# Changes to a minibinder against a Polyangium pentapeptide repeat protein

Target, a pentapeptide repeat-containing protein from Polyangium (possibly a single domain): MPERSDPDDVGLTLDPARIDDSPSRIQVKGMRFSHFPVGNETLVGARFEDCRFLKMKFSAANMNNVELLGCTIVETAMNFVALGLATIRRSTFTRCNLVEVGFHRATVEDTRFESTQMTLGRFVNSTFREVDGRGCWMNRALFREATFEDCDFRGVDLRDGRFEGATFVRCDLRGAKISPKPGSQPRWRFEECQSDGPLPPAVGDP

Starting binder, 79 residues: MSKIKRITTDSIELVFPNGSIYTITQTVTVYEDGTSTSTESLTVKPGKDARPDDKLTKTEIKNLELMSKLLDVHHKNLD

Predicted starting complex, target first:
Amino acid sequence: MPERSDPDDVGLTLDPARIDDSPSRIQVKGMRFSHFPVGNETLVGARFEDCRFLKMKFSAANMNNVELLGCTIVETAMNFVALGLATIRRSTFTRCNLVEVGFHRATVEDTRFESTQMTLGRFVNSTFREVDGRGCWMNRALFREATFEDCDFRGVDLRDGRFEGATFVRCDLRGAKISPKPGSQPRWRFEECQSDGPLPPAVGDP
Amino acid sequence: MSKIKRITTDSIELVFPNGSIYTITQTVTVYEDGTSTSTESLTVKPGKDARPDDKLTKTEIKNLELMSKLLDVHHKNLD
Repeated sequence: MPERSDPDDVGLTLDPARIDDSPSRIQVKGMRFSHFPVGNETLVGARFEDCRFLKMKFSAANMNNVELLGCTIVETAMNFVALGLATIRRSTFTRCNLVEVGFHRATVEDTRFESTQMTLGRFVNSTFREVDGRGCWMNRALFREATFEDCDFRGVDLRDGRFEGATFVRCDLRGAKISPKPGSQPRWRFEECQSDGPLPPAVGDP
Repeated sequence: MSKIKRITTDSIELVFPNGSIYTITQTVTVYEDGTSTSTESLTVKPGKDARPDDKLTKTEIKNLELMSKLLDVHHKNLD
């Protein structure tokens, strides 16, 4: 059943089950792409391995179930992109626009986001492991039930987010700006994280 | 009589659960005089579970068109 009870999850009403309608997937290896407008196209289930993307325009593309493996993405517009159930590994995003990106149930590992905007991003039920996100903008984002493990988030902007059930384990949060959206009840957990000042205790700690 | 400067061949696959693979292959030949030629082919390797009456969906037809466009962009970026 889709998760439909969160009023702040208004930018993405994706039903991940519907992304399985296609019986096939595009597989691309070792290619370079630049300046190609892909907005409003569907790339559901596509697999890009060892590819480079420069100044691409993916705005509003449907990239649910996409696999990005060893990819380099530079100065690329990905605002409003759907990346539900996506797998991103060993990849780099540099100076990219991911405003209002949807990462519902996505897995992101061993990946770097550099000078990249993820404002209003939706990370519901996502998992980020060994991610370098230093100095990125993740403000006003929805982190309901998101998990961040072993991530370098020094200097990250996490202000005004929704953090219901979010978990940060062994993350470096020195210099990060963290605050919940006014009126929300974050129920967040920080375990073994580094920070410049006190972090809220885990729910249920003495 | 122009000499060949570069030949580049690249492919993108569309892979089906039944094991079938549709492959678009482009070969671009660039000559020393700055001209170029290209060829494009579509091949199908039927999967062991493929049926004679299997049909491509509208989405799969669009995927084949997108694969060709991606190859065009890729080859233009090899200069």

The site ran from target Asp21 to Val44. The binder's first strand paired with the target strand at Arg25 and Gln27, while its helix lay across Ser24, Ile26, Met31, Phe33, Ser34 and Phe36. All structures and binding effects here were computed, not measured, and reflect how a structure prediction model judged the interface.

## L14F + V15I

With L14F + V15I, the binder was predicted to bind worse than the starting design, the initial running best. On the binder strand, Phe14 lay against target Ser24, Arg25 and Ile26 as leucine had, and Ile15 kept the backbone hydrogen bond to Arg25. The extra bulk may have shifted the fit: binder Pro17 reached target Ser24, while Asn77 stopped packing against Ser34.

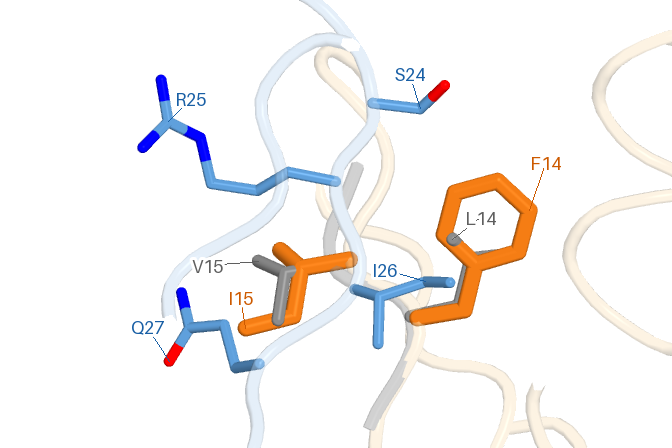
L14F + V15I beside target Ser24, Arg25, Ile26 and Gln27, with old side chains gray, new ones orange and target residues blue. Here and below, any dashes link polar atoms that lie close in one sampled model; some don't hold up in repeat predictions, and the text doesn't count them.

## E13V + P17M

The predicted effect of E13V + P17M was negative. Binder Val13 preserved the backbone pairing with target Gln27. In the following loop, Met17 still touched target Pro23 and added a backbone hydrogen bond to it. The contacts did not explain the decline.

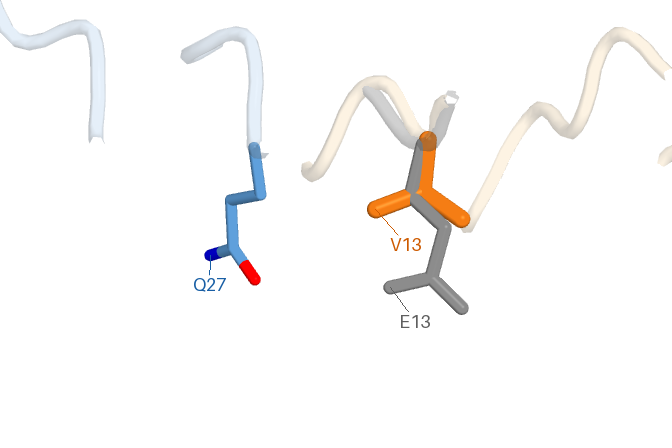
E13V beside target Gln27.

## P17D + E60Y

P17D + E60Y made the modelled interface deteriorate sharply, and the binder could no longer be placed reliably. Binder Pro17 had rested on target Pro23, and helix residue Glu60 had hydrogen-bonded to Ser24. A charge beside the proline or a large ring beside the serine could each have been responsible.

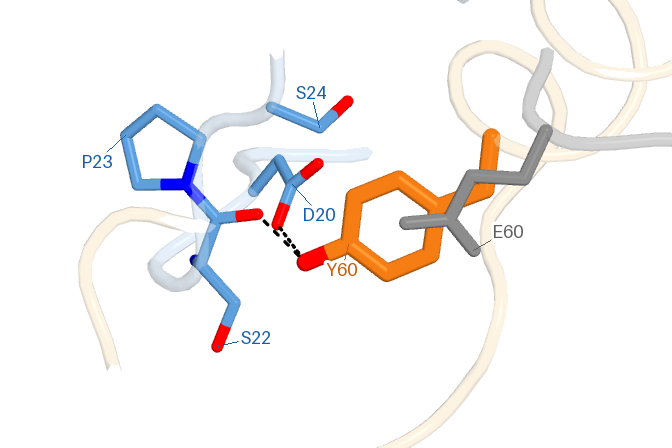
E60Y with target Asp20, Ser22, Pro23 and Ser24.

## V73I

V73I left predicted binding essentially unchanged. Like valine, isoleucine on the binder helix packed against target Phe33 and Phe36. This aromatic surface apparently had room for another carbon but offered no reward for it.

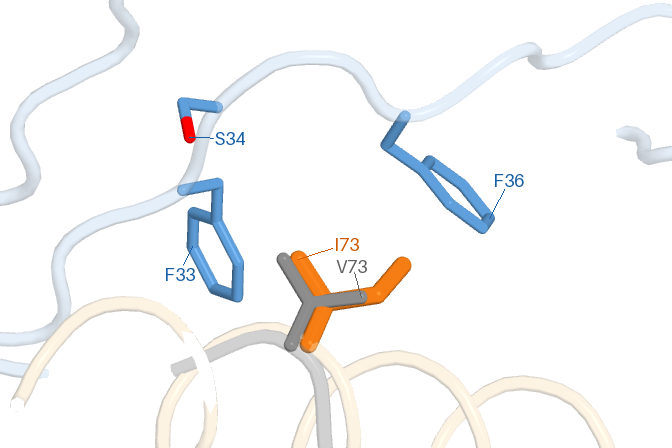
V73I beside target Phe33, Ser34 and Phe36.

## L66M + L70H

The candidate carrying L66M + L70H was predicted to bind far more weakly, with an uncertain position on the target. Binder Leu66 had covered target Phe36 and Leu43, and Leu70 had covered Phe33 and Phe36. Polar histidine was plausibly a poor match for this hydrophobic patch, although the flexible methionine may also have contributed.

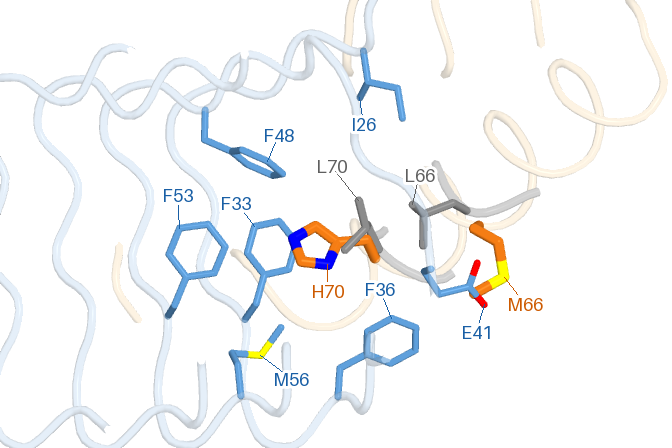
L66M + L70H, laid onto the earlier design's pose, with target Ile26, Phe33, Phe36, Glu41, Phe48, Phe53 and Met56.

## S11A + P17A

For S11A + P17A, the predicted effect was neutral. Binder position 11 only grazed target Met31 as either serine or alanine. Ala17 traded proline's packing on target Pro23 for a backbone hydrogen bond, which proline, lacking an amide hydrogen, cannot donate. The loop thus seemed to tolerate a small replacement.

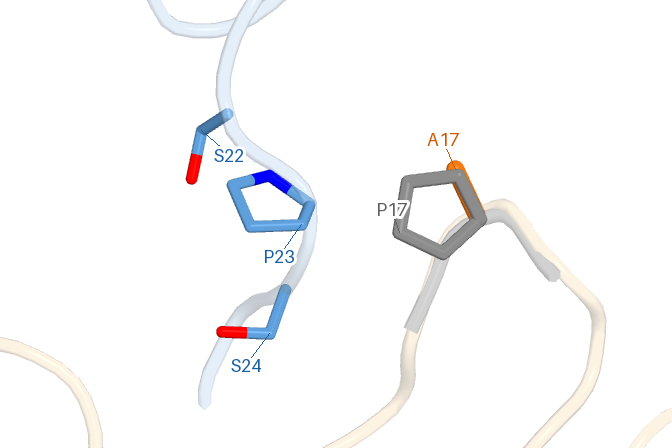
P17A beside target Ser22, Pro23 and Ser24.

## F16H + L71F

F16H + L71F had a strongly negative predicted effect and yielded no dependable bound structure. Binder Phe16 had lain against target Ser24, and Leu71 against Met31. Histidine made the strand's end more polar, while phenylalanine put a rigid ring on the helix; either could have upset the fit.

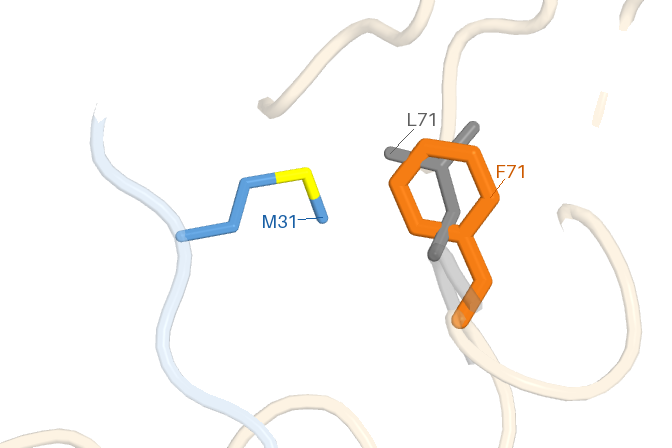
L71F beside target Met31.

## E60L + L71W

With E60L + L71W, the binder was predicted to bind much worse, and its placement became doubtful. Binder Leu60 could not reproduce glutamate's side-chain hydrogen bond to target Ser24. Trp71 may also have been too large for the space leucine had occupied beside Met31.

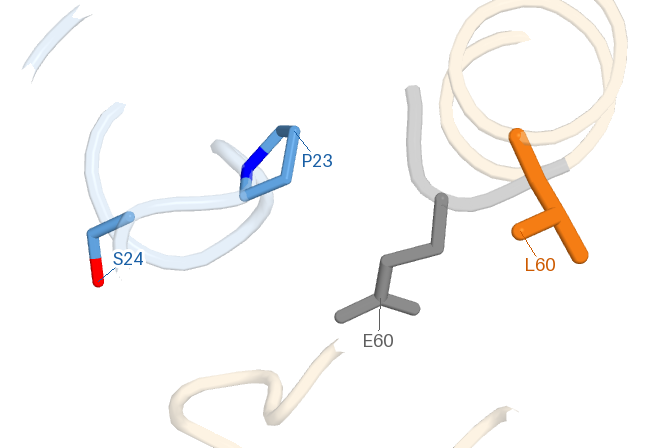
E60L beside target Pro23 and Ser24.

## P17L + M67Q

The modelled interface deteriorated severely under P17L + M67Q, leaving no trustworthy arrangement of the two proteins. Binder Pro17 had contacted target Pro23, and Met67 had packed against Ile26. Glutamine resembles methionine in length, but its amide is costly to bury against a hydrocarbon. That was one possible cause, and the bulkier loop residue was another.

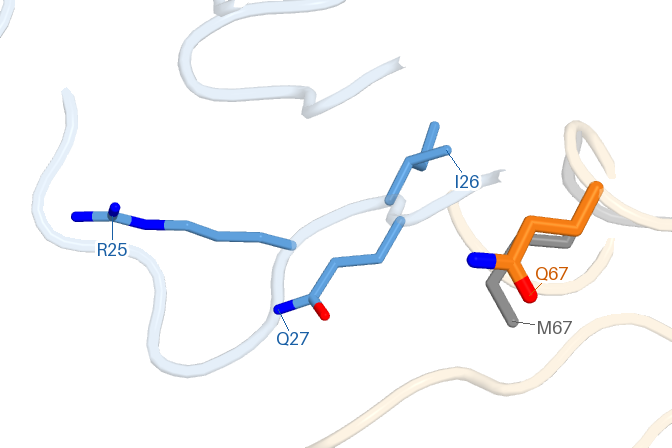
M67Q beside target Arg25, Ile26 and Gln27.

## L71Y + L78I

L71Y + L78I was predicted to bind far more weakly, without a well-defined docking position. Binder Leu78 had only brushed target Arg32, so suspicion fell on the replacement of Leu71 against Met31. Phenylalanine, tryptophan and tyrosine at 71 had all accompanied large losses, suggesting little room for a ring, though none was tested alone.

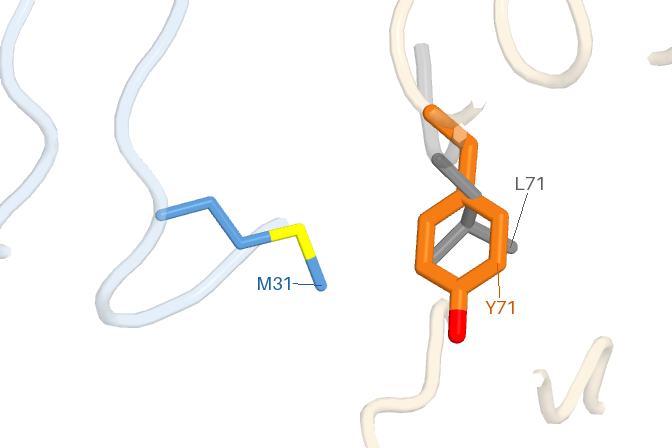
L71Y, laid onto the earlier design's pose, beside target Met31.

## E13Y

E13Y made no appreciable difference to the modelled interface. Binder position 13 met target Gln27 through a backbone hydrogen bond, which tyrosine supplied just as glutamate had. The side chain appeared to matter little.

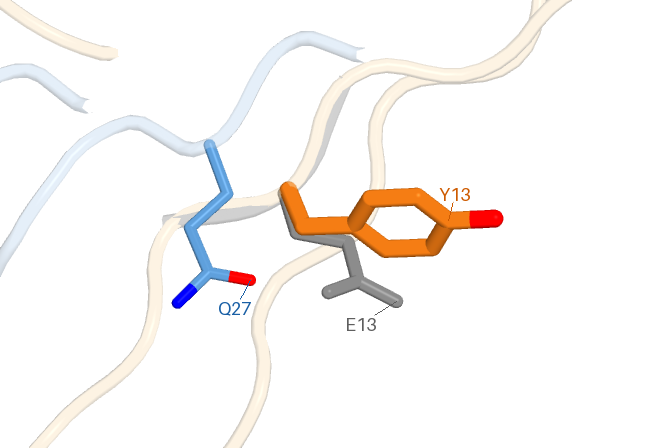
E13Y beside target Gln27.

## E60D

With E60D, the binder was predicted to bind more tightly, and this candidate became the running best. Binder Asp60 retained the hydrogen bond to target Ser24 but gave up glutamate's packing against it. The shorter acid may have made that bond with less crowding and less flexibility to lose. This reading also fitted the losses in the pairs containing bulkier Tyr60 or Leu60.

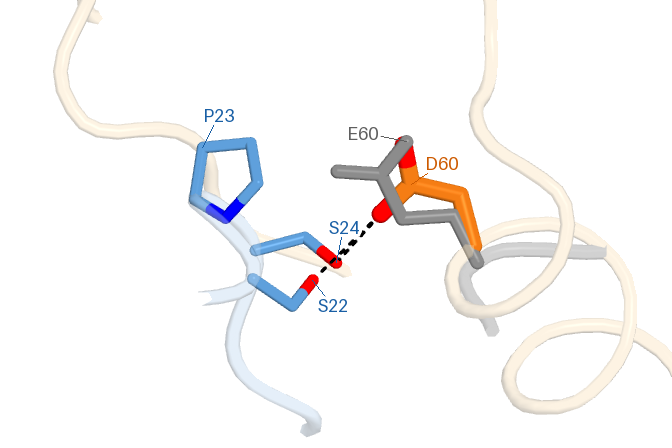
E60D beside target Ser22, Pro23 and Ser24.

## E13K

Added to the Asp60 design, E13K had a neutral predicted effect and was not kept. The binder's backbone bond to target Gln27 survived the charge reversal, again suggesting that this position worked through its main chain.

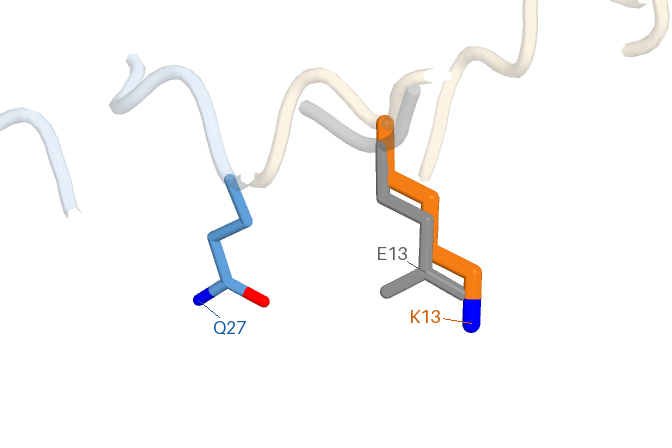
E13K beside target Gln27.

## E13K + N77S

The modelled interface improved with E13K + N77S, and both changes entered the running best. Binder Lys13 kept the pairing with target Gln27 and had been neutral alone, which pointed to Ser77 as the source of the gain.

Near the helix end, Asn77 had bonded to the backbone of target Arg32 and the side chain of Ser34. Ser77 bonded to both the backbone and side chain of Ser34, while still packing against Phe33 and Ser34. Its compact hydroxyl may have let the helix settle closer, and binder Leu66 also gained contact with target Ile26.

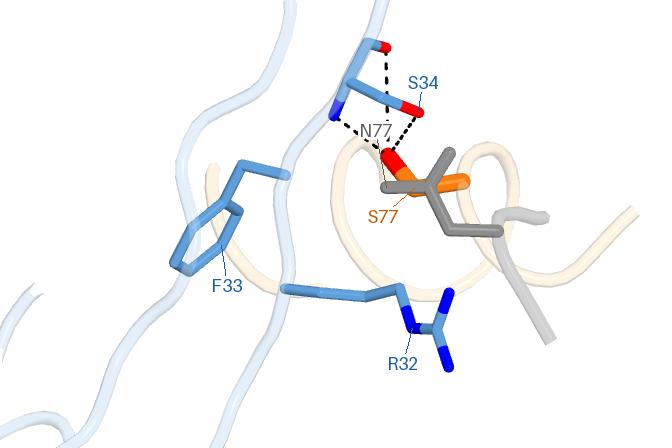
N77S beside target Arg32, Phe33 and Ser34.

## T59L + H74K

T59L + H74K was predicted to bind much worse. Binder position 59 had no persistent target contact before or after. Lys74 still lay against target Met31 and Phe33 but lost histidine's hydrogen bond to the Arg32 backbone, and binder Ser77 lost its bonds to Ser34. This suggested that the histidine ring had helped anchor the helix end, although its change was not isolated.

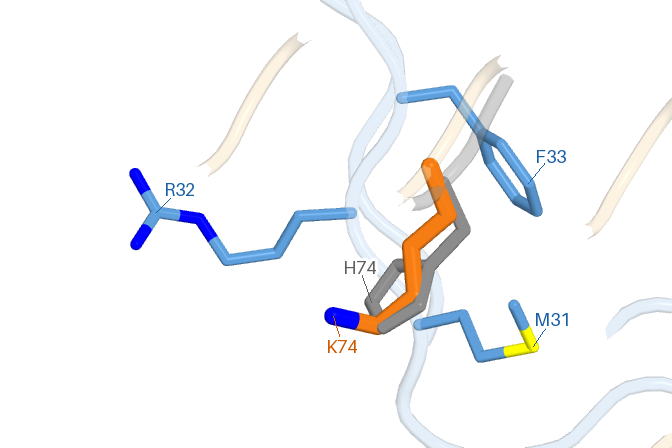
H74K beside target Met31, Arg32 and Phe33.

## L14H + P17I

For L14H + P17I, the predicted effect was strongly negative. Binder His14 kept leucine's contacts with target Ser24 and Arg25 but lost Ile26. Ile17 touched Ser22 without proline's contact with Pro23, and binder Phe16 came away from Ser24. The strand seemed to have loosened, perhaps because a polar ring suited Ile26 poorly or the branched loop residue got in the way.

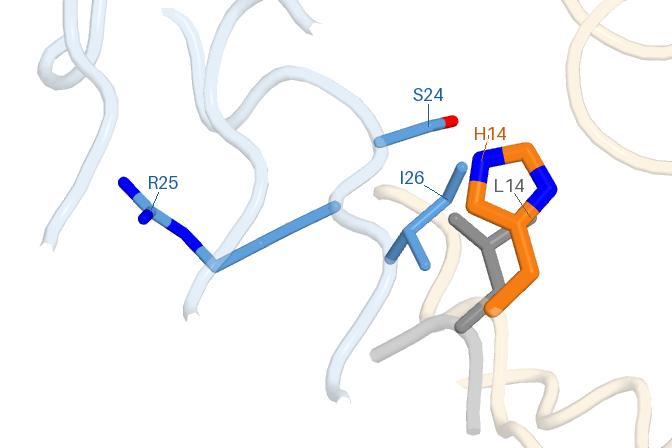
L14H beside target Ser24, Arg25 and Ile26.

## D10A + N63K

D10A + N63K was predicted to bind better, and the pair was carried into the running best. Binder position 10 remained at the fringe of target Met31. On the helix, Lys63 preserved asparagine's packing against Ile26 and added hydrogen bonds to the backbone and side chain of Ser24.

Binder Thr59 and Asp60 also reached target Ser22, by packing and hydrogen bonding respectively, while Leu66 left Ile26. Lysine's long hydrocarbon stem and terminal amine plausibly suited this mixed surface, though a contribution from Ala10 could not be excluded.

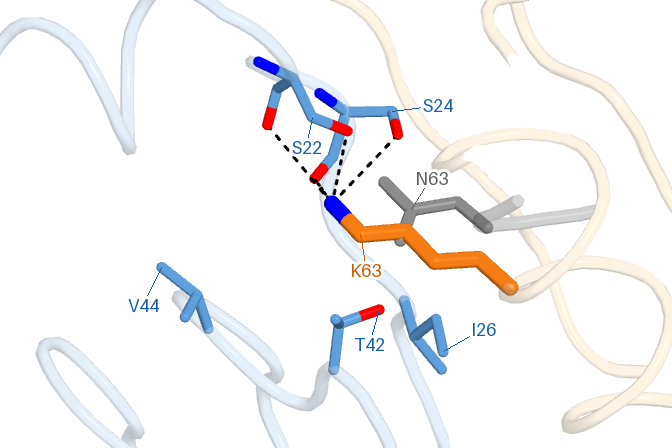
N63K with target Ser22, Ser24, Ile26, Thr42 and Val44.

## S11K + K63V

With S11K + K63V, the modelled interface deteriorated greatly. Binder Lys11, like serine, scarcely reached target Met31. Val63 still packed against Ile26 but could not bond to Ser24. Binder Asp60 also lost its bonds to Ser22 and Ser24, and Thr59 left Ser22. Lysine at 63 therefore appeared to support the surrounding polar network.

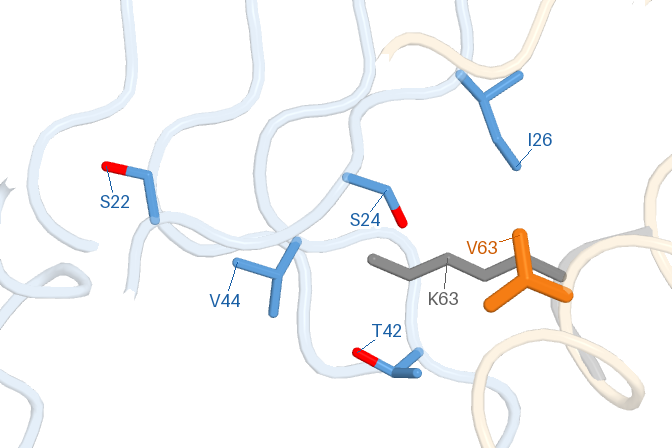
K63V with target Ser22, Ser24, Ile26, Thr42 and Val44.

## Final design

The overall best carried D10A + E13K + E60D + N63K + N77S. It was predicted to bind far better than the starting design, with a confidently modelled interface.

Final sequence: MSKIKRITTASIKLVFPNGSIYTITQTVTVYEDGTSTSTESLTVKPGKDARPDDKLTKTDIKKLELMSKLLDVHHKSLD

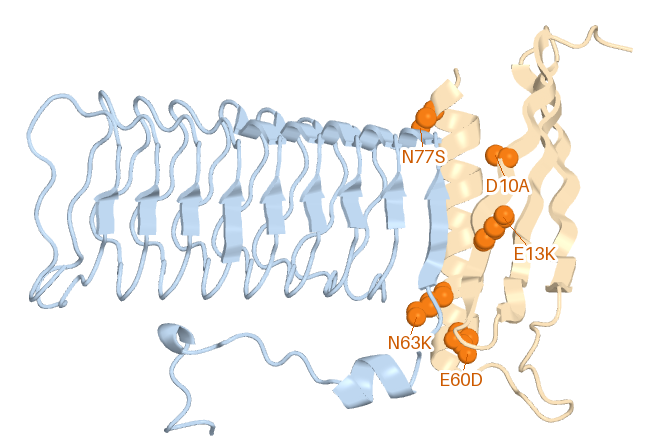
The final complex, with the target pale blue, the binder pale orange and side chains that differ from the start shown as orange spheres.

## What the target wants from a binder

The predictions favored a binder strand pairing through positions 13 and 15 with target Gln27 and Arg25, supported by Ile12 against Val28 and Met31, Leu14 against Ile26, and Phe16 against Ser24. Position 13 accepted varied side chains. Proline or alanine suited position 17, whereas larger or charged replacements appeared only in poorer candidates.

Along the binder helix, the predictions favored a nonpolar middle: Leu66 at target Leu43, Met67 at Ile26, Leu70 at Phe33, Leu71 at Met31, and valine or isoleucine at 73 against Phe33 and Phe36. Polar residues flanked it, and the gains appeared to come from these. At one end, short acidic Asp60 and long basic Lys63 engaged the target's Ser22–Ser24 loop. At the other, His74 bonded to the Arg32 backbone and small Ser77 to Ser34.

The predictions argued against rings at binder positions 14 and 71, polar replacements at 16, 67 and 70, hydrophobic residues at 60 and 63, and lysine at 74. Each of these warnings came from paired changes, so the blame on any single residue remained an inference.